# Designing a minibinder for a Chryseobacterium helix-turn-helix protein

How can a small helical protein grip a surface where oily side chains lie beside charged ones? It must cover the hydrocarbon without stranding a charge away from water. That is the problem posed by this target, a helix-turn-helix domain-containing protein from Chryseobacterium.

Target sequence: MKVIFLDRMERFKSKDKNLYCSAAHNAIEGLILDAFSHVAKEDVNKDIQFEYLHYTNRFKVLLQRDYKEFKKVSHYANELNISSRKLTEMTEYILGKTAKQIIIEKIVDESKKLLQYSDYTISQISYELGFTNEGNYTNFLKKHTGKSPSMIRRYAVAIRS

Starting binder, 78 residues in three helices: SRDMKKFVRLMDRTIDYLYEGFDYFGKGELKKTLRVFQELQKLLRKNAKSKIKSNRLWARYVLKAVDQMADEAKRMLQ

Here is the predicted structure of the unmutated complex.
Amino acid sequence: MKVIFLDRMERFKSKDKNLYCSAAHNAIEGLILDAFSHVAKEDVNKDIQFEYLHYTNRFKVLLQRDYKEFKKVSHYANELNISSRKLTEMTEYILGKTAKQIIIEKIVDESKKLLQYSDYTISQISYELGFTNEGNYTNFLKKHTGKSPSMIRRYAVAIRS
Amino acid sequence: SRDMKKFVRLMDRTIDYLYEGFDYFGKGELKKTLRVFQELQKLLRKNAKSKIKSNRLWARYVLKAVDQMADEAKRMLQ
């Protein structure tokens, strides 16, 4: 059966950005969960802890949706109906990283993309990433990368030249 | 395991491409939408031949959907 993705999405483009974004997320999440279910069903080797992989994958999809507004492990654990401790147990098993580390890395990666590939000011990036102010954003990056946003941008511009 | 990390990496890249493609589509940027889905096709076609079974199964399954989306984008550009 042929699945029609973009034609279905076309009707949402002219209505409301939030409705389009929700419809796009639902389409992507559906495809990703179906693909994962297919892999889990067909893998007879049993070398992979599929429950832990399943929850880790669901966590990462939720993180893509929510990272701008929700930066705490407890939010994602609650959405998955498991404890924060259990979520980290799963991510450590699968990726060797705590759930908190994964959230931090997501925000840092998105920050670097905006610093490298946009003309946004540091203040605009802070707002785009859901920080309450530029100071909190700057402190976050210094804590987790050792560099200010301005330092990261200067390095990125130098490499691109 | 190393194979598990490679599979998670493939899933991550797939998710990133899909969000980028749908973002461009929502903005009406059909040429960029098609380009992103074609890059995703390239990634998935490579992994459809992977010796890692999970990568192979994932790529072959997702590629069916991405082929349809690329075809839809091409028709909209005509």

All structures and binding effects here are computed, not measured. Each step mutates the current lead, initially the starting binder. Residues belong to the binder unless marked as the target's.

## Step 1

Trp58 in helix 3 covers target Ile32, Ala35, Phe36 and Val39, while Gln68 hydrogen-bonds to target Val3's backbone. Can I order Trp58 to Lys with Gln68 to Ile without worrying about losing binding?

Result: No, predicted binding drops. Lys58 reaches target Phe50 but leaves Ile32 and Ala35, and Ile68 loses the hydrogen bond. A charged chain probably suits this oily patch poorly.

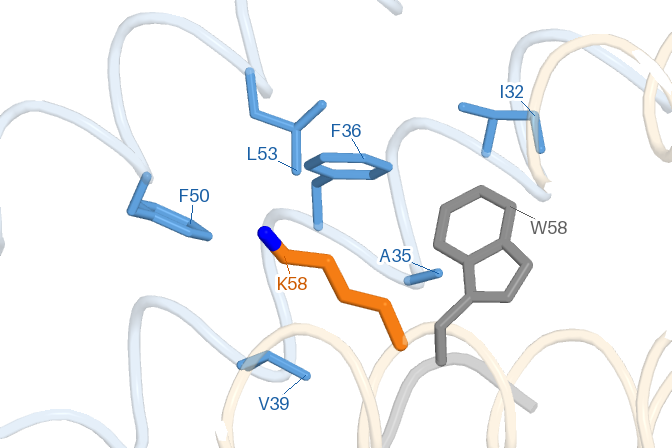
Trp58 to Lys near target Ile32, Phe36 and Val39, with the old side chain gray, the new orange and target residues blue. These views use one predicted model apiece and draw its polar contacts as dashes; the text goes by what most predictions agree on, which may be fewer bonds.

## Step 2

Met11 in helix 1 touches target Leu53 and Asn57; Ser54 in helix 3 grazes target Val39 and Ile48. How do Met11 to Gln and Ser54 to Tyr fare against the current lead?

Result: They fare better in the prediction and are kept. Gln11 meets target Ile32 and Asn57. Tyr54 lies against target Val39, Phe50 and Leu53 and hydrogen-bonds to Asp43. Either mutation could be responsible.

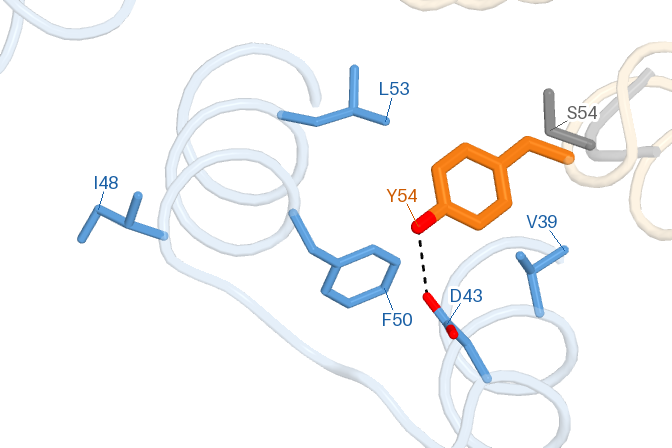
Ser54 to Tyr near target Val39, Asp43 and Phe50.

## Step 3

Phe25 in helix 1 spans target Leu6, Met9, Glu10 and Lys13; Met69 touches target Phe5. Is weaker binding expected from Phe25 to Ile with Met69 to His?

Result: Yes, weaker binding is predicted. Ile25 reaches only target Leu6 and Tyr20, and His69 makes little contact. Reduced nonpolar coverage is a plausible cause.

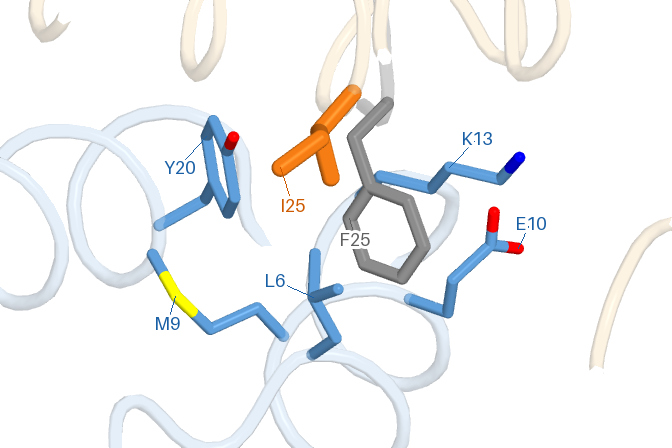
Phe25 to Ile near target Leu6, Met9 and Tyr20.

## Step 4

Phe22 rests against target Leu6, Met9, Ala24 and Ile28, and Tyr54 bonds to target Asp43. What happens to binding with Phe22 to Tyr and Tyr54 to Glu?

Result: Predicted binding stays level, so the lead stands. Tyr22 exchanges target Leu6 for Ala27, while Glu54 retains only target Val39. Either Tyr54's other contacts matter little or the mutations offset each other.

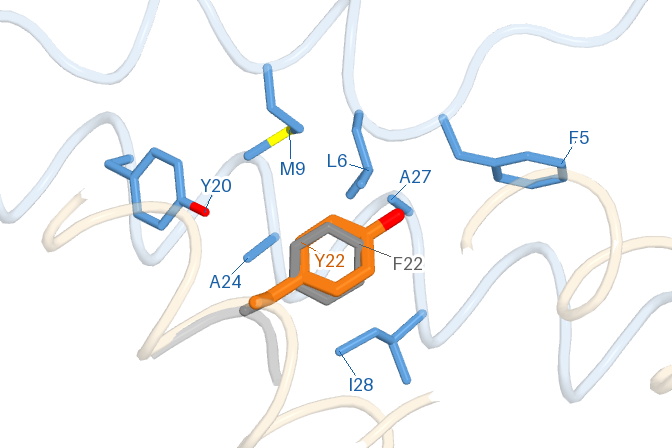
Phe22 to Tyr near target Leu6, Ala24 and Ala27.

## Step 5

Met4 touches target Gln49, Leu53 and Ile94; Ile15, target Ile32; and Ala65, target Phe5 and Leu31. Would you expect Met4 to Phe, Ile15 to Arg and Ala65 to Ile to destabilise the complex?

Result: No, the modelled complex is stabilised and becomes the current lead. Phe4 adds target Phe50, Arg15 forms a salt bridge with target Glu29, and Ile65 meets target Met1 and Leu31. Fuller packing and charge pairing may both help.

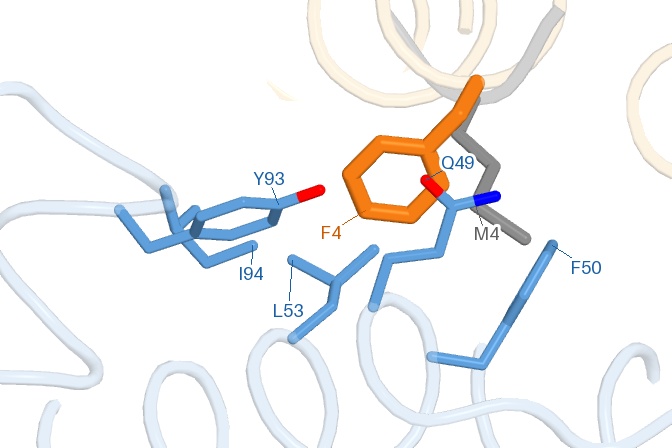
Met4 to Phe near target Phe50, Leu53 and Ile94, with the old binder overlaid on the new pose.

## Step 6

Phe4 nestles among target Gln49, Phe50, Leu53 and Ile94; Lys53 skims target Glu42. Gain, loss or no change from Phe4 to Tyr with Lys53 to Asn?

Result: A large predicted loss. Tyr4 leaves target Phe50 and Leu53 for Tyr93, while Asn53 stays peripheral. The added hydroxyl may be unwelcome in this nonpolar hollow.

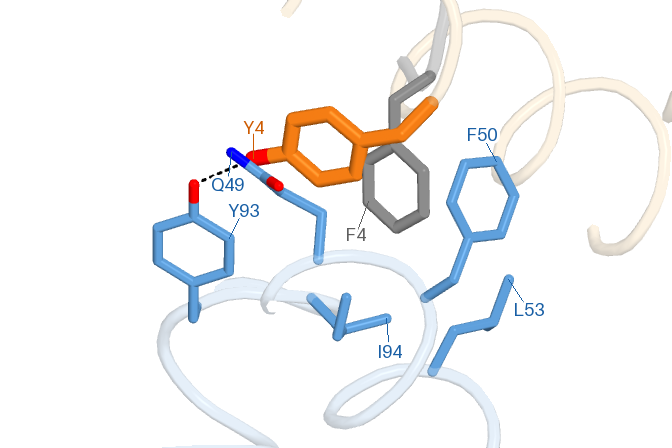
Phe4 to Tyr near target Phe50, Leu53 and Tyr93.

## Step 7

Thr14 brushes target Ile32, Arg15 pairs with target Glu29, and Glu72 bonds to target Leu6's backbone. Can I order Thr14 to Ser, Arg15 to His and Glu72 to Gln without risking binding?

Result: No, predicted binding drops sharply. Ser14 has no lasting contact and His15 loses the salt bridge. Gln72 still bonds to the target backbone, making the lost charge pair the likelier cause.

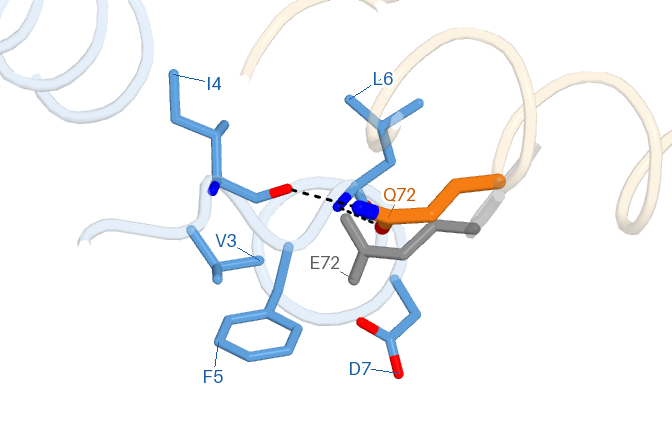
Glu72 to Gln near target Ile4, Leu6 and Asp7.

## Step 8

Arg15 contacts target Glu29 and Ile32; Phe37 in helix 2 touches target Leu6. How do Arg15 to Thr and Phe37 to Leu compare with the current lead?

Result: They fare far worse in the prediction. Both smaller side chains make only glancing contact, and Tyr19's hydrogen bond to target Glu29 disappears too. Leaving that acid unpartnered is probably costly.

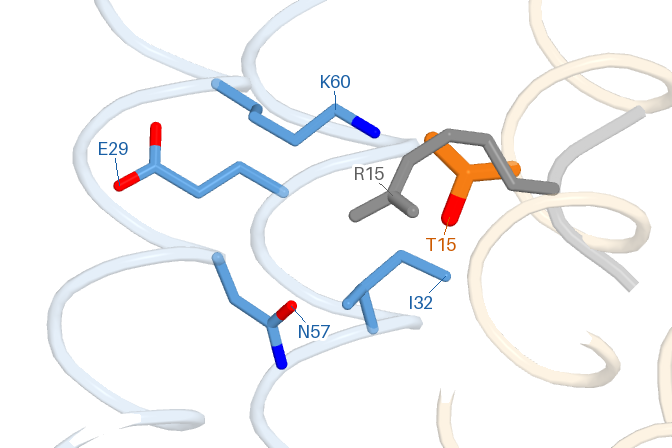
Arg15 to Thr near target Glu29 and Ile32.

## Step 9

Gln68 now touches target Phe5, and Arg15 bridges to target Glu29. Is weaker binding expected from Arg15 to Ile with Gln68 to Met?

Result: Yes, weaker binding is predicted. Ile15 keeps target Ile32, while Met68 only skims target Val3. Hydrocarbon contact apparently cannot replace the salt bridge.

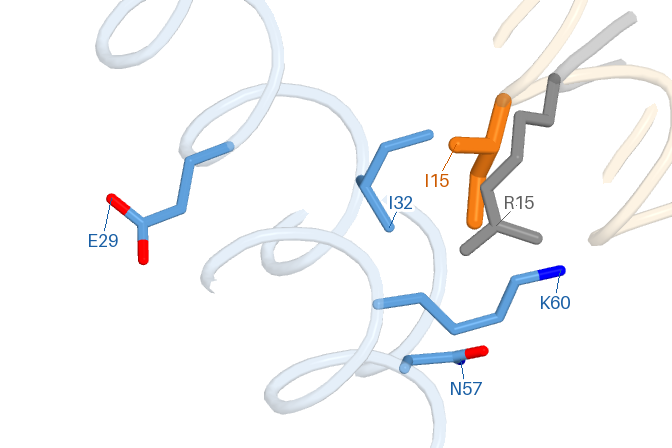
Arg15 to Ile near target Glu29 and Ile32.

## Step 10

Leu18 touches target Ile28; Tyr61 lies against target Met1, Ala35 and His38. What happens with Leu18 to Tyr and Tyr61 to Ala?

Result: Predicted binding deteriorates greatly. Tyr18 gains a hydrogen bond to target Ala24's backbone, but Ala61 scarcely reaches target Ala35. Losing the ring at 61, crowding at 18, or both could explain it.

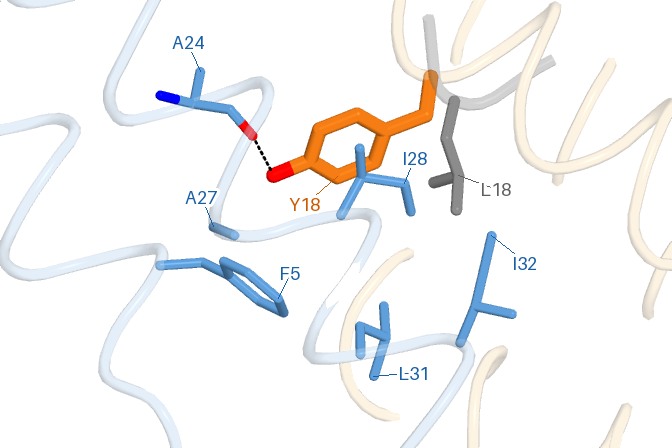
Leu18 to Tyr near target Ala24 and Ile28.

## Step 11

Gln11 hydrogen-bonds to target Asn57, Phe22 covers target Leu6 and its neighbours, and Met76 touches target Leu6 and Asp7. Would you expect Gln11 to Thr, Phe22 to His and Met76 to Gln to destabilise the complex?

Result: Yes, the modelled complex is greatly destabilised. Thr11 loses the Asn57 bond. His22 and Gln76 form new hydrogen bonds, but they and Phe25 all leave target Leu6. Uncovering that leucine may contribute.

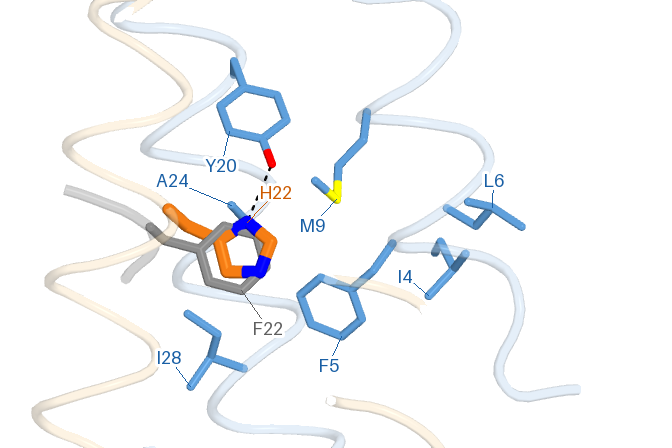
Phe22 to His near target Leu6, Tyr20 and Ile28.

## Step 12

Thr14 just reaches target Ile32, and Val62 touches target Leu31. Gain, loss or no change from Thr14 to Tyr with Val62 to Phe?

Result: A large predicted loss. Tyr14 finds no stable partner. Phe62 adds target Ile32 and Ala35, but Phe7 loses target Phe36 and Val39. The extra bulk may disturb neighbouring packing.

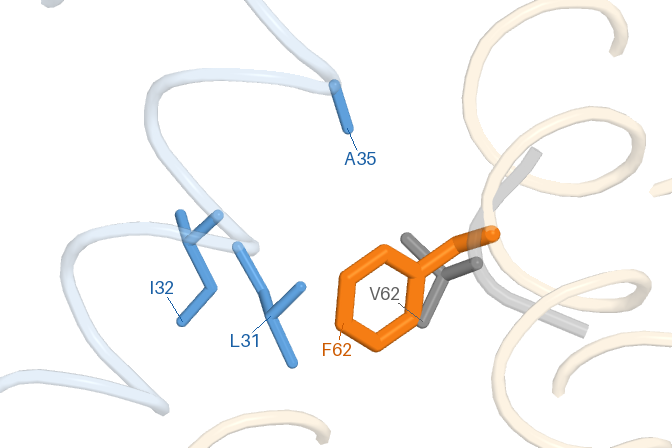
Val62 to Phe near target Leu31, Ile32 and Ala35.

## Step 13

Leu18 touches target Ile28; Leu57 meets target Val39 and Glu42. Can I order Leu18 to Met with Leu57 to Lys without worrying about losing binding?

Result: Yes, predicted binding improves, making this the current lead. Met18 extends to target Leu31, and Lys57 hydrogen-bonds to target Val39's backbone. Lysine may suit this spot by offering both a hydrocarbon stem and a polar tip.

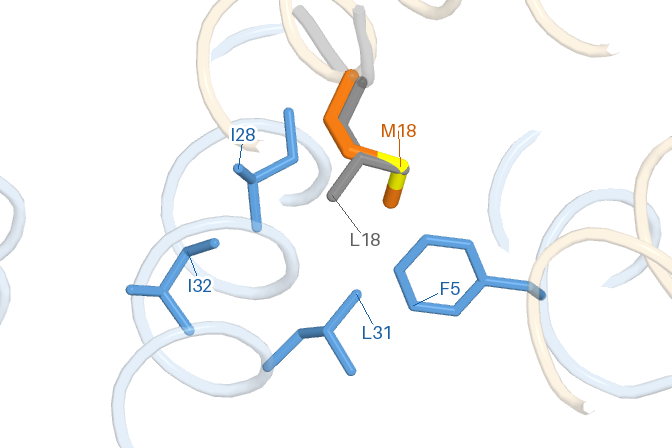
Leu18 to Met near target Ile28 and Leu31.

## Step 14

Phe4 contacts target Phe50, Arg15 pairs with target Glu29, and Trp58 stretches from target Ile32 to Val39. How do Phe4 to Met, Arg15 to Thr and Trp58 to Phe fare?

Result: They fare far worse in the prediction. Met4 loses target Phe50, Thr15 the salt bridge, and Phe58 target Phe36 and Val39. Any of these losses could contribute.

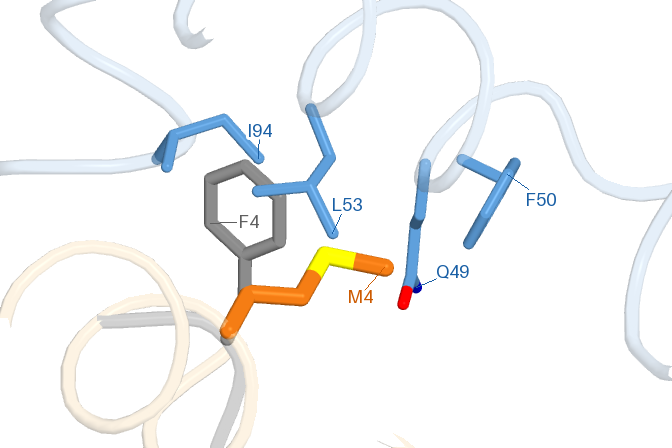
Phe4 to Met near target Phe50 and Leu53, with the old binder overlaid on the new pose.

## Step 15

Phe22 touches target Leu6, Ala24 and Ile28; Glu72 bonds to target Leu6's backbone. Is weaker binding expected from Phe22 to Ala with Glu72 to Asp?

Result: No, comparable binding is predicted, and the lead stands. Ala22 keeps only its backbone bond to target Tyr20, while Asp72 touches target Leu6 without bonding. The contacts do not readily explain this tolerance.

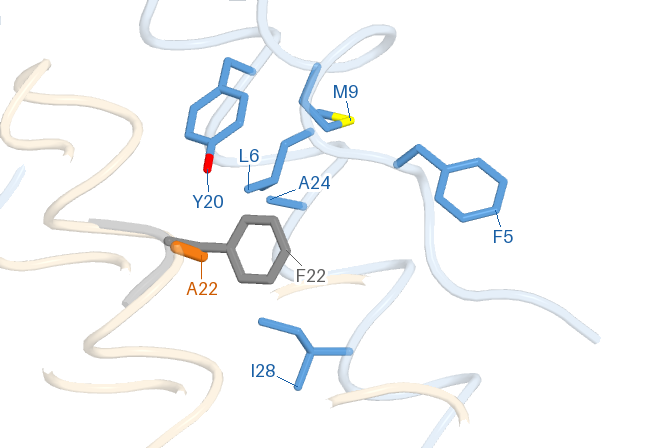
Phe22 to Ala near target Leu6, Tyr20 and Ile28.

## Step 16

Phe4 reaches target Phe50 and Ile94; Arg15 spans target Glu29, Ile32 and Lys60. What happens with Phe4 to Met and Arg15 to Val?

Result: Predicted binding deteriorates steeply. Met4 loses both those partners, and Val15 keeps only target Ile32. Trp58 is unchanged, so positions 4 and 15 together suffice for a large loss.

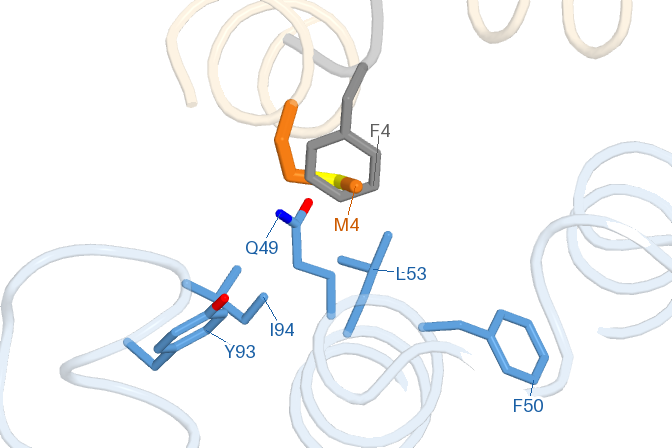
Phe4 to Met near target Phe50, Leu53 and Ile94.

## Step 17

Ala73 grazes target Leu6, and Arg75 has no persistent partner. Would you expect Ala73 to Thr with Arg75 to Tyr to destabilise the complex?

Result: No, predicted stability is about the same, and neither is kept. Both new residues remain peripheral, which probably explains the tolerance.

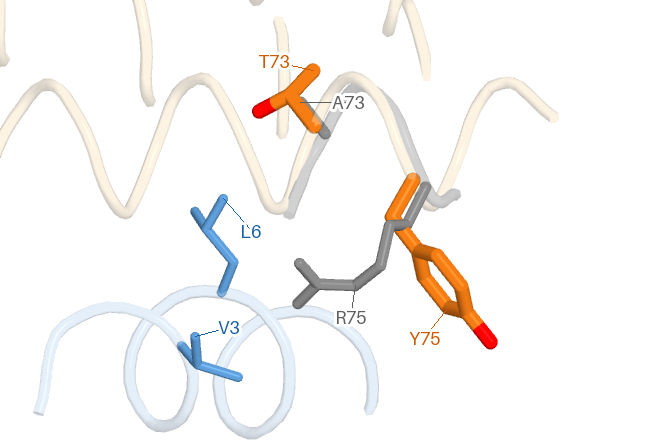
Ala73 to Thr and Arg75 to Tyr, with target Val3 and Leu6.

## Step 18

Ser1 makes a backbone hydrogen bond to target Gln49, Met18 touches target Ile28 and Leu31, and Ala73 skims target Leu6. Gain, loss or no change from Ser1 to Asn, Met18 to Leu and Ala73 to Val?

Result: No real predicted change, so the lead stands. Asn1 loses the bond, Leu18 loses target Leu31, and Val73 makes no steady contact. This hints that Lys57 mattered more than Met18 in step 13.

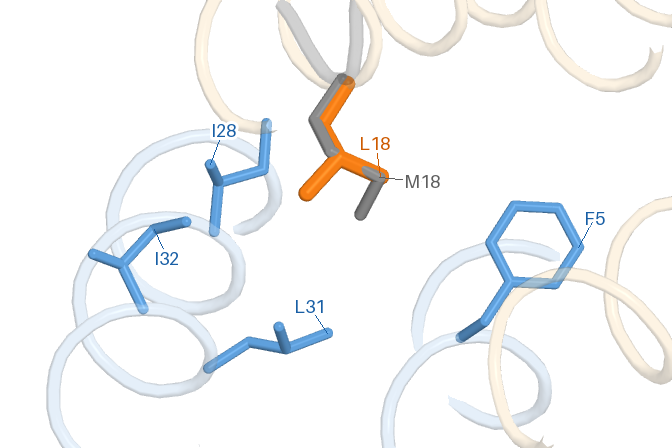
Met18 to Leu near target Ile28 and Leu31.

## Step 19

Arg15 sits between target Glu29 and Lys60; Phe37 touches target Leu6. Can I order Arg15 to Glu with Phe37 to Met without risking binding?

Result: No, predicted binding falls steeply. Glu15 pairs with target Lys60 but faces Glu29's like charge, and Met37 loses contact. Glu29 appears the more valuable partner, though Met37 may share the blame.

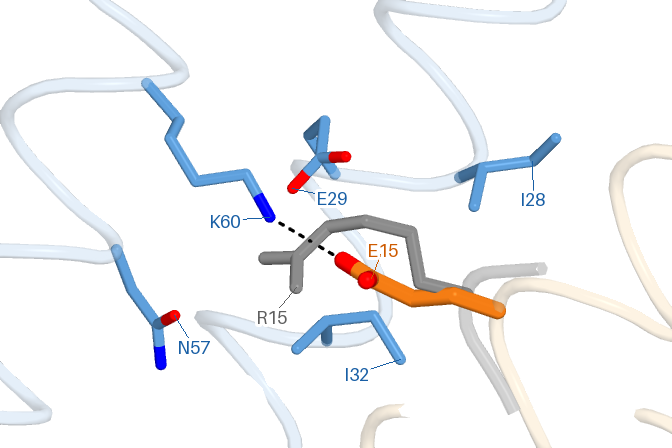
Arg15 to Glu near target Glu29 and Lys60.

## What this target wants

The best design comes from step 13 and is predicted to bind far better than the start, with a confidently modelled interface. It carries Phe4, Gln11, Arg15, Met18, Tyr54, Lys57 and Ile65.

Final sequence: SRDFKKFVRLQDRTRDYMYEGFDYFGKGELKKTLRVFQELQKLLRKNAKSKIKYNRKWARYVLKIVDQMADEAKRMLQ

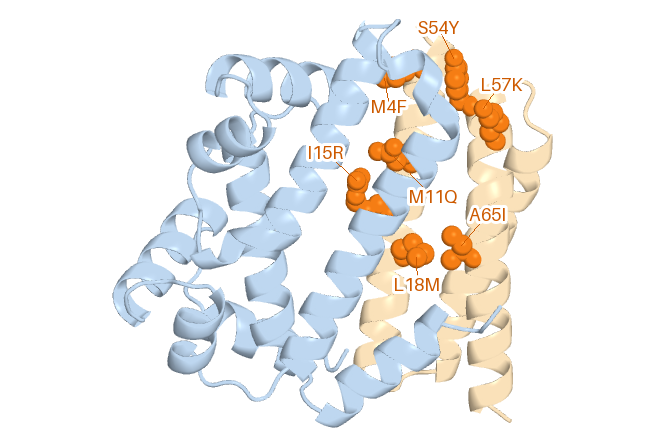
The final complex, with the target pale blue, the binder pale orange and changed side chains as orange spheres.

No mutation is tested alone, so individual roles are inferences. The predictions favor phenylalanine at 4, against target Phe50, Leu53 and Ile94, and arginine at 15, paired with target Glu29. Every variant replacing either does worse.

They also favor keeping the aromatics Phe25, Trp58 and Tyr61 over the target's nonpolar patches, with hydrogen-bonding side chains at 11 and 57 for target Asn57 and the Val39 backbone. Positions 1, 73 and 75 look permissive, and 18, 22, 54 and 72 accept some substitutions.

The predictions argue against a hydroxyl on the ring at 4, a short or acidic residue at 15, a charge at 58, and large rings at 14 and 62 together.